# Substitutions in a minibinder against a DUF192 protein

The target was a bacterial DUF192 domain-containing protein.

Target sequence: MLSPVLAKADCVNVRLGAAGEVYCLELADTGQAHKTGLQGRRSLSKFGGMLFVFPDDAPRVMWMKNTRMTLDIIFLDNEGTIRNLASRVSPSKIKLFSSARYVIELAGGTAEKLDLWPGDKVLLPHHQEGGS

Starting minibinder: QALEPDEFREAVQDSLEEYEEFEEELDSSSKATPANEKRFERLKKEFKEELREAKRAFKEGEGLSPEEKIEELIILAEFFNSAYEFYKRIINQ

Predicted complex (target, then binder):
């Protein structure tokens, strides 16, 4: 029997970079999903990544514990503006600190390829829902 | 992965130790080019000053929550990220 529990679109589509390339980001919007992150991952799909969604713009601590690939980590404010980013972060003890409403994690090197910088604005599907 | 707030105090303590290790690595580095030497030395000096201030505030900030101490480190985070990224560029040349 066919099961509808496996949805084909398990991601949030986000346009990144000046060319507006569409990335399909896995959503982490619960405490457990935040704790899991990309733990155990050895690769991401070509236009894959993770979008962390928090209830507010507050201090965040991101860590690469048990992550098996290099990541770019991008911190975004309530408006989707890049506040800070770290490129090609390897698994290590170093934790990354920033205030953020959203965090995007991409395969290491992607932010450089897309020429992403602090101050750039990312249009997020959810950034307008609460009170745009 | 993102840490929960009840993990923040330990995370800050651990990260200050890691930043001290990075500081030692910066002190032993001599690979700046003439074009980058002044910027590298300025960033190294500023990193050391900010790290010293962060350590002092963390130890002397009795009554401050871990979140409040993290807020102090956010000003440093842009600086630490910039210094770290610049250092990686230098050592990869």
């Amino acid at each position: 029997m066919l099961s509808p529990v496996l949805a084909k679109a398990d991601c949030v589509n986000v346009r990144l970079g000046a060319a507006g390339e569409v990335y399909c980001l896995e959503l982490a919007d619960t405490g457990q999903a935040h704790k899991t992150g990309l733990q155990g991952r050895r690769s991401l799909s070509k236009f894959g990544g993770m979008l962390f969604v928090f209830p507010d713009d507050a201090p965040r601590v991101m860590w690469m514990k048990n992550t098996r690939m290099t990541l770019d980590i991008i911190f975004l404010d309530n408006e989707g503006t890049i506040r800070n980013l770290a490129s090609r972060v390897s698994p290590s003890k170093i934790k990354l600190f920033s205030s953020a409403r959203y965090v995007i994690e991409l395969a290491g090197g992607t932010a450089e390829k897309l020429d992403l910088w602090p101050g750039d604005k990312v249009l997020l599907p959810h950034h307008q829902e609460g009170g745009s | 992965q993102a840490l929960e707030p009840d993990e923040f105090r330990e995370a800050v303590q651990d990260s200050l130790e890691e930043y001290e290790e990075f500081e030692e690595e910066l002190d032993s580095s001599s690979k700046a080019t003439p074009a980058n030497e002044k910027r590298f030395e300025r960033l190294k000096k500023e990193f050391k000053e900010e790290l010293r201030e962060a350590k002092r505030a963390f130890k002397e900030g009795e009554g401050l929550s871990p979140e409040e101490k993290i807020e102090e480190l956010i000003i440093l985070a842009e600086f630490f990220n910039s210094a770290y990224e610049f250092y990686k560029r230098i050592i990869n040349q």

All structures and binding outcomes here were computed, and none was checked by experiment.

## The N-terminal loop and helices 1 and 3

The first step put glutamate in place of the binder's Gln13 and aspartate in place of Glu18, both in helix 1, and phenylalanine in place of Ile75 in helix 3. Only Glu18 had steadily touched the target, at Lys93 and Ile94. Predicted binding was about unchanged, although the variant could not be placed reliably, leaving its contacts unknown. The starting design remained the parent, the design on which each step was built until one improved on it.

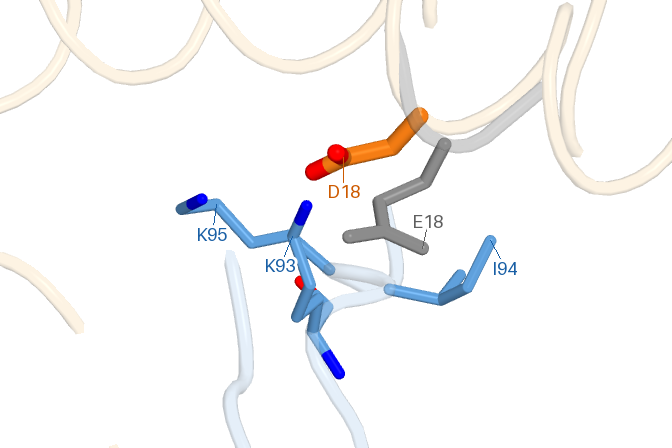
Aspartate in place of Glu18 near target Lys93, Ile94 and Lys95, with the old side chain gray, the new one orange and target residues blue. Here and below, any dashes link polar atoms that lie close in one sampled model; only those that persist from model to model count as bonds in the text.

Next came leucine in place of Glu4, a residue of the binder's N-terminal loop that had rested against target Lys35. The substitution was predicted to be tolerated, but was not kept. Leucine found no steady partner and the binder shifted: its loop lost backbone hydrogen bonds to target His34 and Trp63, while its Glu78 gained bonds to target Ser98 and Ser99. These changes may have offset each other.

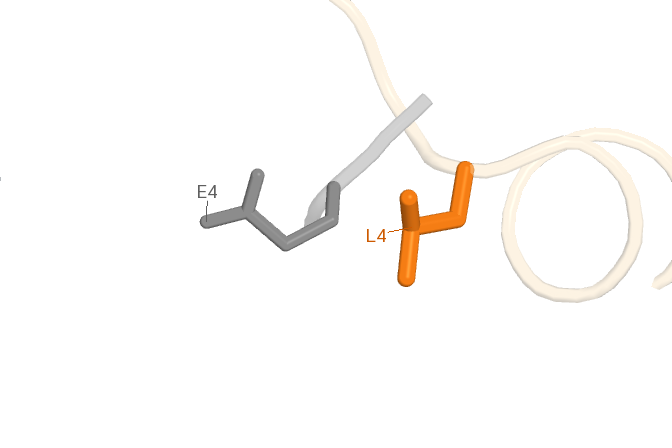
Leucine in place of Glu4, with the old binder overlaid on the new pose.

The third step combined tryptophan in place of Ser15, which lay against target Phe97 from helix 1, with aspartate in place of Glu78, which grazed target Arg83 and Asn84 from helix 3. Computed binding went down, and no dependable pose emerged. Tryptophan may have been too bulky beside Phe97, but its effect could not be separated from the aspartate's.

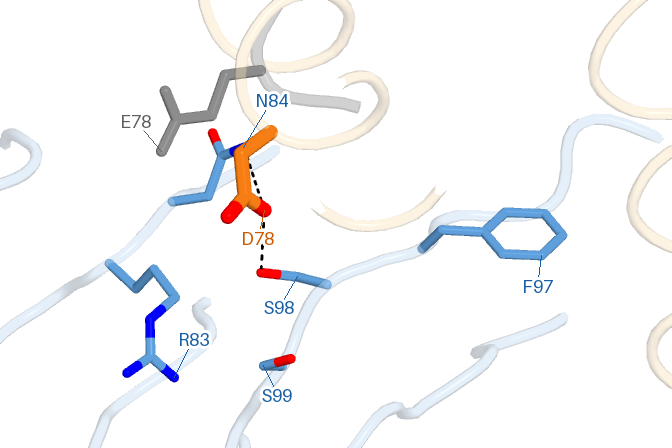
Aspartate in place of Glu78, near target Arg83, Asn84 and Ser98.

Aspartate in place of Glu78 was then paired with leucine in place of Ala2. That loop alanine had nestled among target His34, Phe54 and Met62, sharing a backbone hydrogen bond with His34. Predicted binding was reduced, and the binder's position was uncertain. Leucine might have overfilled a small recess, though the aspartate common to both steps could also have been responsible.

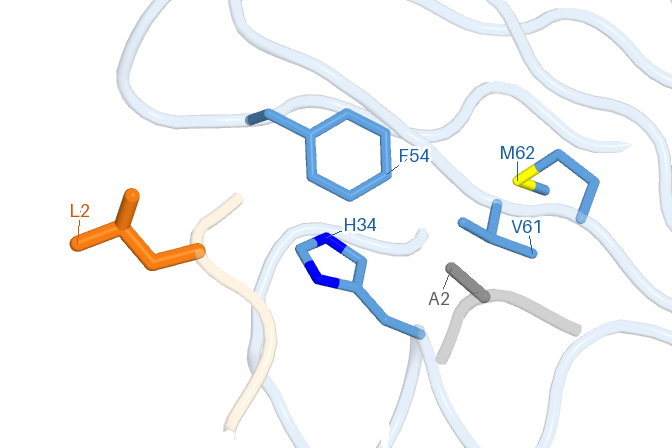
Leucine in place of Ala2, overlaid on the earlier pose near target His34, Phe54 and Met62.

The fifth step brought alanine in place of Glu18 and, in helix 3, histidine in place of Glu67 and arginine in place of Lys88. Glu18 had touched target Lys93 and Ile94, Glu67 had no lasting contact, and Lys88 had hydrogen-bonded to the backbone of target Ser87. The set was predicted to be damaging. Without a trustworthy pose the cause stayed open, one possibility being that alanine could not reach Glu18's partners.

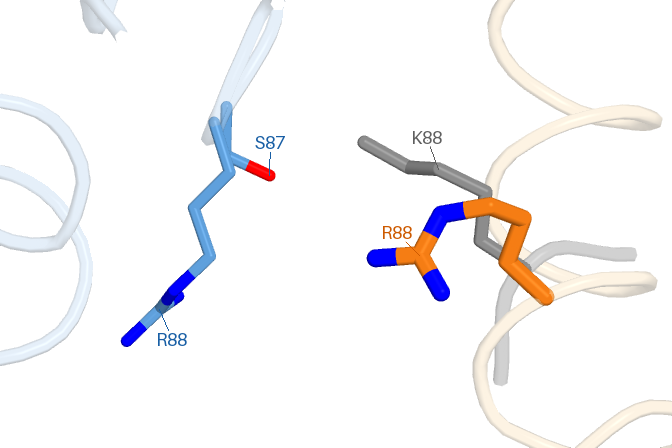
Arginine in place of binder Lys88, beside target Ser87 and Arg88.

## Helix 3 and the target strand around Leu85

Still on the starting design, methionine was put in place of both Asp14 in helix 1 and Glu85 in helix 3. Asp14 had formed a salt bridge with target Lys95, and Glu85 had hydrogen-bonded to target Ser87. Computed binding held level, so the parent stayed. Met14 leaned on Lys95, Met85 met target Leu85, Trp117 and Pro118, and binder Glu18 took over the salt bridge. New nonpolar packing probably made up for the lost hydrogen bonds.

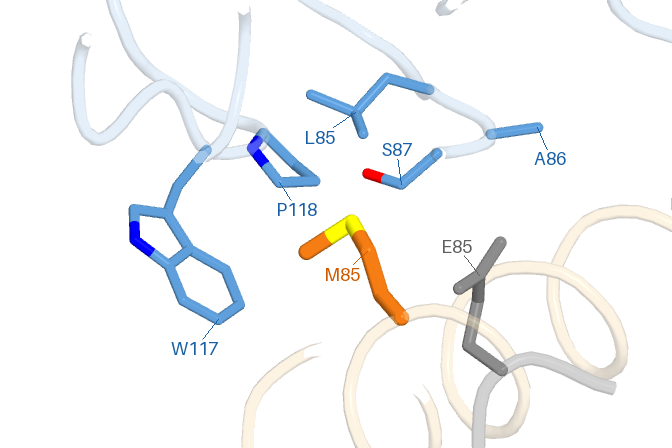
Methionine in place of Glu85, near target Leu85, Ser87, Trp117 and Pro118.

The seventh step tried methionine in place of Asn81, a helix 3 residue that had hydrogen-bonded to target Asn84. The modelled interface improved greatly, and this variant became the parent. Met81 settled against target Phe75, Asn84, Leu85, Ala86 and Leu96. A turn along the helix, binder Tyr84 gained contacts with target Ala86 and Ser87, while the binder's Ile70 and Ile74 lost some packing. A flexible nonpolar side chain apparently suited this largely hydrophobic patch, which the shorter, polar asparagine had left unfilled.

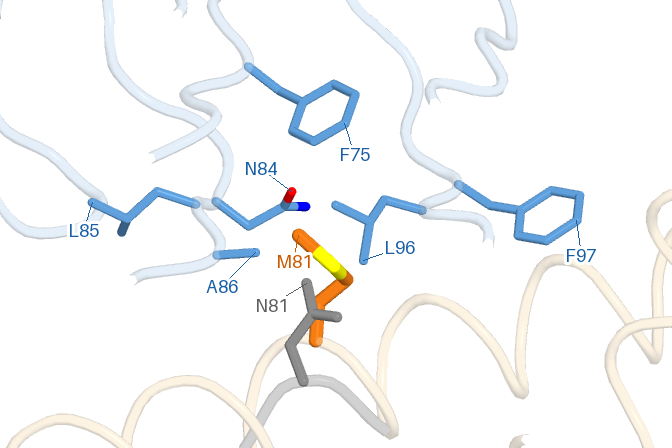
Methionine in place of Asn81, among target Phe75, Asn84, Leu85, Ala86 and Leu96.

## The two ends of the binder

The Met81 parent received aspartate in place of both Gln1 and Glu4, and leucine in place of Glu18. Gln1 had touched target Lys35 and hydrogen-bonded to target Gln39, Trp63 and Lys65, whereas Glu4 now had no steady partner. Glu18 had lain against target Lys93 and Ile94, bonding to the latter's backbone. Predicted binding was sharply reduced, with no reliable placement. A short acid at position 1 or a nonpolar residue at 18 could each have broken hydrogen bonds.

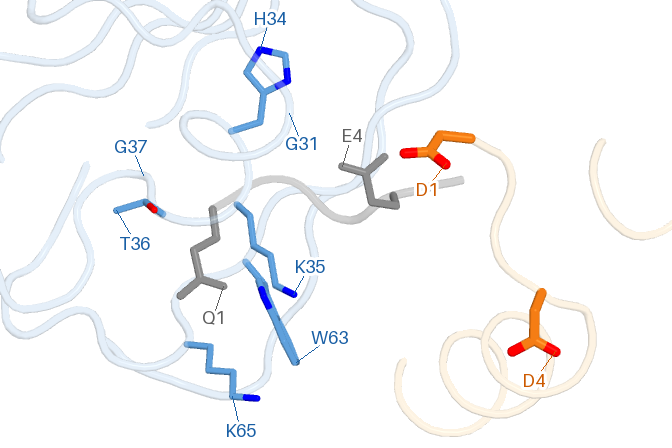
Aspartates in place of Gln1 and Glu4, overlaid on the earlier pose near target Lys35, Trp63 and Lys65.

In helix 3, the ninth step put arginine in place of Phe80, arginine in place of Lys88 and tyrosine in place of Arg89. Phe80 had touched target Ile94, and Lys88 had contacted target Arg88 despite their like charges. Arg89 had formed a salt bridge with target Asp115, bonded to the backbone of target Leu116 and lain against target Ser87, Glu112 and Trp117. Computed binding went down steeply. No credible pose was found, so the loss of Arg89's network was only one plausible cause.

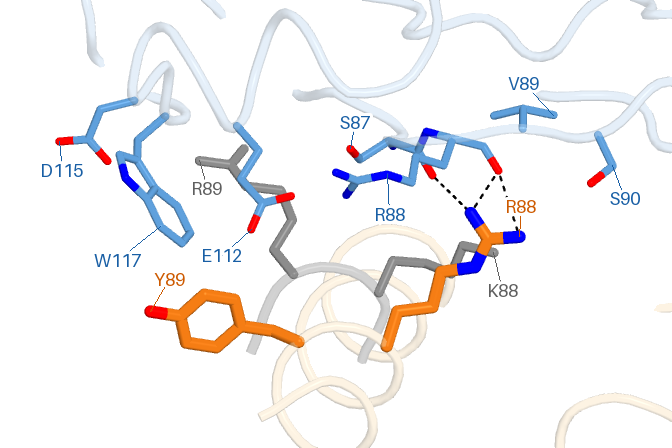
Tyrosine in place of Arg89 and arginine in place of Lys88, near target Arg88, Glu112, Asp115 and Trp117.

Leucine in place of both Tyr84 and Lys88 followed, along with glycine in place of Arg89. Lys88 and Arg89 had the contacts just described, while Tyr84 had touched target Ala86 and Val89 and bonded to the target backbone at Ser87 and Arg88. The combination was predicted to be severely damaging and left the pose unresolved. None of the new side chains could form hydrogen bonds, and glycine may also have loosened the helix.

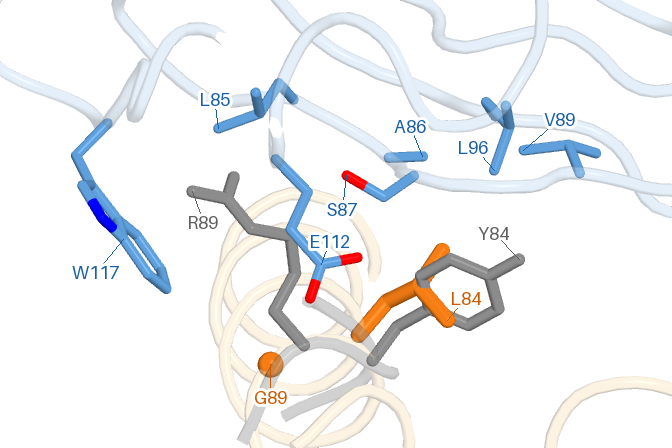
Glycine in place of Arg89 and leucine in place of Tyr84, overlaid on the earlier pose near target Ala86, Ser87 and Trp117.

## Around target Ile94 and Phe97

The eleventh step introduced methionine in place of Phe22 in helix 1, glutamate in place of Lys48 in helix 2 and serine in place of Ala77 in helix 3. Only Ala77 had made steady contact, with target Phe97. Predicted binding was improved, and all three joined Met81 in the parent. Ser77 kept the packing and added a hydrogen bond to Phe97's backbone, Met22 reached target Ile94, and Glu48 found no partner. Binder Tyr19 also gained a bond to the backbone of target Lys95. Better engagement of this stretch of the target probably helped, though no substitution could be credited alone.

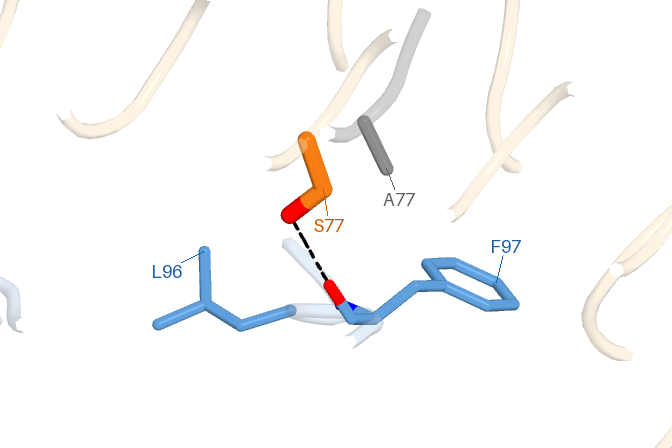
Serine in place of Ala77, beside target Leu96 and Phe97.

Then came tyrosine in place of Ser15, tryptophan in place of Leu73 in helix 3 and tyrosine in place of Asn92 in the binder's tail. Ser15 and Leu73 had both touched target Phe97, and Asn92's backbone had bonded to target Arg88. The modelled interface deteriorated markedly. Tyr15 met target Leu96 and Phe97, but Trp73 and Tyr92 only brushed the target, and distant binder Ala2 lost packing against target His34 and Met62. Large rings around Phe97 may have pushed the binder out of its fit.

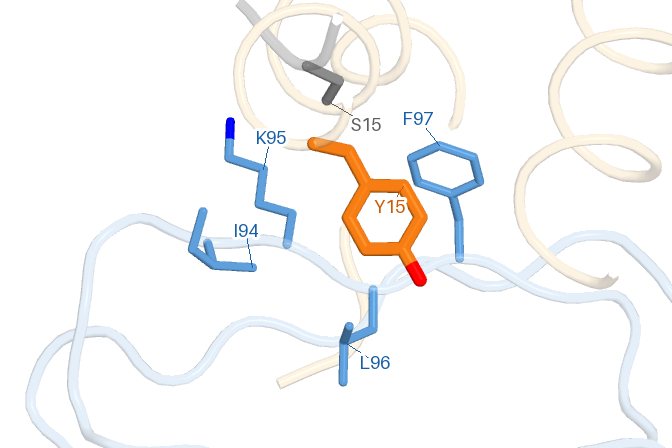
Tyrosine in place of Ser15 near target Leu96 and Phe97, with the old binder overlaid on the new pose.

The thirteenth step used aspartate in place of Glu18, which had touched target Lys93 and Ile94, and alanine in place of Leu73, the neighbor of target Phe97. Computed binding went up, and both were carried forward. Asp18 kept only Lys93, while Ala73 still reached Phe97, which gained binder Val12 as a partner and lost binder Ile70. Since Asp18 had been part of the neutral first step, extra room around the ring was an appealing explanation, though alanine was never tested alone.

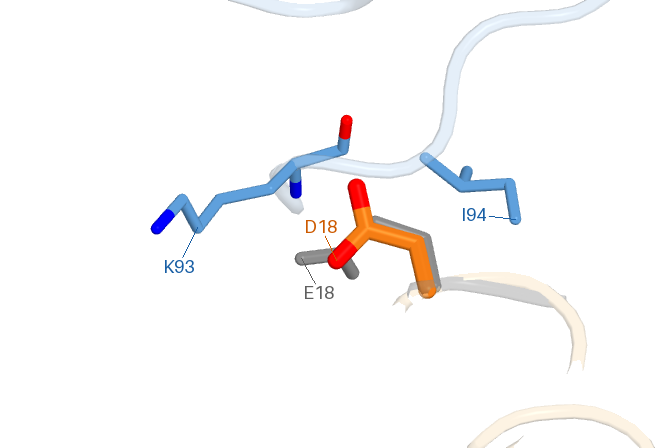
Aspartate in place of Glu18, beside target Lys93 and Ile94.

On this parent, lysine was tried in place of Ser15, which still rested on target Phe97. Predicted binding was greatly reduced. Lys15 kept that contact and bonded to the backbone of target Lys95, but binder Tyr19 lost its own bond there and its packing against target Ile94, and binder Asp18 left target Lys93. Together with the tryptophan and tyrosine variants, this suggested that position 15 had little room for a large side chain.

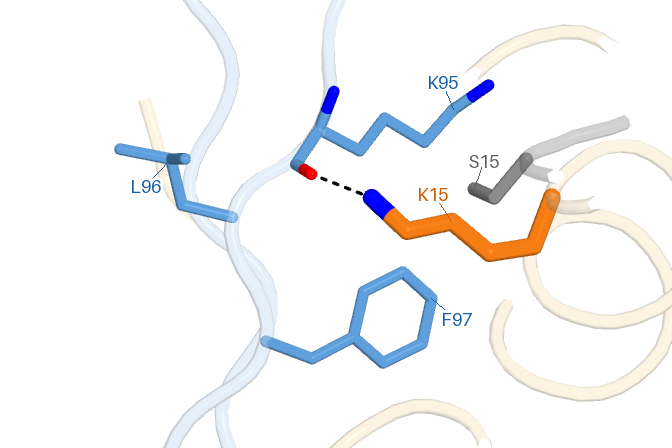
Lysine in place of Ser15, near target Lys95, Leu96 and Phe97.

A turn earlier in helix 1, the next step put leucine in place of Ala11, which had touched target Lys95 and Phe97. It was predicted to be strongly damaging. Leucine kept both partners, but binder Gln1 lost its packing against target Gln39 and a hydrogen bond to target Trp63, and binder Ala2 lost its packing against target His34. The added bulk may have levered the N-terminal loop out of position.

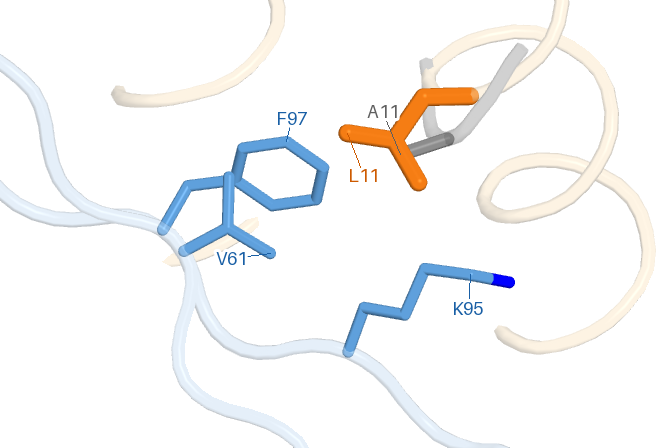
Leucine in place of Ala11, near target Val61, Lys95 and Phe97.

The sixteenth step combined phenylalanine in place of Tyr19, aspartate in place of Ser77 and tyrosine in place of the terminal Gln93. Tyr19 had touched target Ile94 and bonded to the backbone of target Lys95, Ser77 had bonded to that of target Phe97, and Gln93 had just skimmed target Glu112. Computed binding went far down, and the pose could not be trusted. Losing Tyr19's hydroxyl or burying a charge against Phe97 were both possible causes.

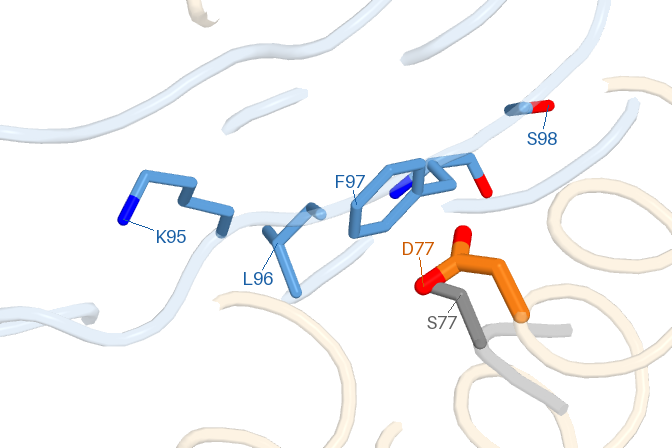
Aspartate in place of Ser77, overlaid on the earlier pose near target Leu96, Phe97 and Ser98.

## The N-terminus beside target Trp63

Threonine was then put in place of Gln1, which had touched target Lys35, Gln39 and Trp63 and bonded to Trp63 through both backbone and side chain. Predicted binding was essentially unchanged, and the parent was retained. Thr1 preserved both kinds of bond and lay against target Lys35, Thr36 and Gln39, suggesting that another neutral polar residue could do the same job.

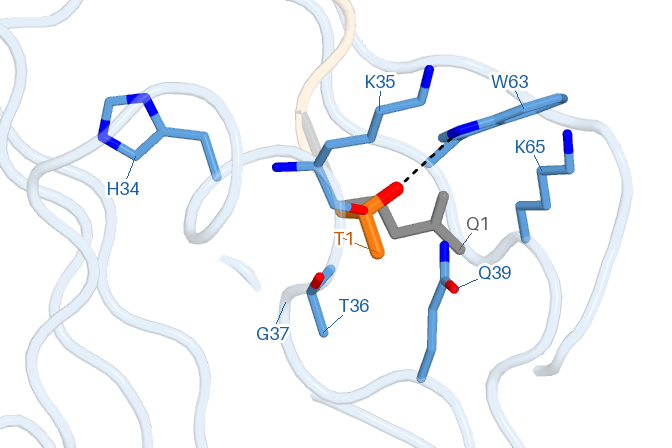
Threonine in place of Gln1, near target Lys35, Thr36, Gln39 and Trp63.

## The whole interface

The best design carried aspartate in place of Glu18, methionine in place of Phe22, glutamate in place of Lys48, alanine in place of Leu73, serine in place of Ala77 and methionine in place of Asn81. Its interface was modelled with confidence, and its predicted binding was greatly improved over the start.

Final sequence: QALEPDEFREAVQDSLEDYEEMEEELDSSSKATPANEKRFERLKKEFEEELREAKRAFKEGEGLSPEEKIEEAIILSEFFMSAYEFYKRIINQ

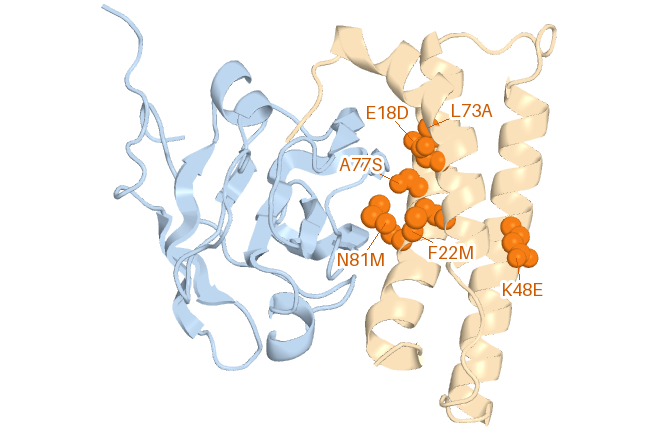
The final complex, with the target pale blue, the binder pale orange and side chains that differ from the start as orange spheres.

Above all, the predictions favored a flexible hydrophobic side chain at binder position 81, reaching target Phe75, Leu85, Ala86 and Leu96. Methionine there was the only substitution predicted to be advantageous on its own. Around target Phe97 they favored small binder residues: Ala11 and Ser15 and, on the evidence of combined substitutions, Ala73 and a hydrogen-bonding Ser77. Nearby, the binder's Asp18, Tyr19 and Met22 held the target loop from Lys93 to Lys95.

At one end of the binder, the models favored a neutral polar first residue followed by Ala2 and Leu3, with backbone bonds to target Trp63, His34 and Val61. At the other, they favored keeping Tyr84 against the target backbone and Arg89 paired with target Asp115, although neither was changed alone. Binder positions 4, 14 and 85 accepted nonpolar residues without predicted gain. The clearest thing to avoid was bulk at positions 11 and 15, followed less certainly by a large residue at 2 or 73, aspartate at 1, 77 or 78, and removal of the polar contacts at the end of helix 3.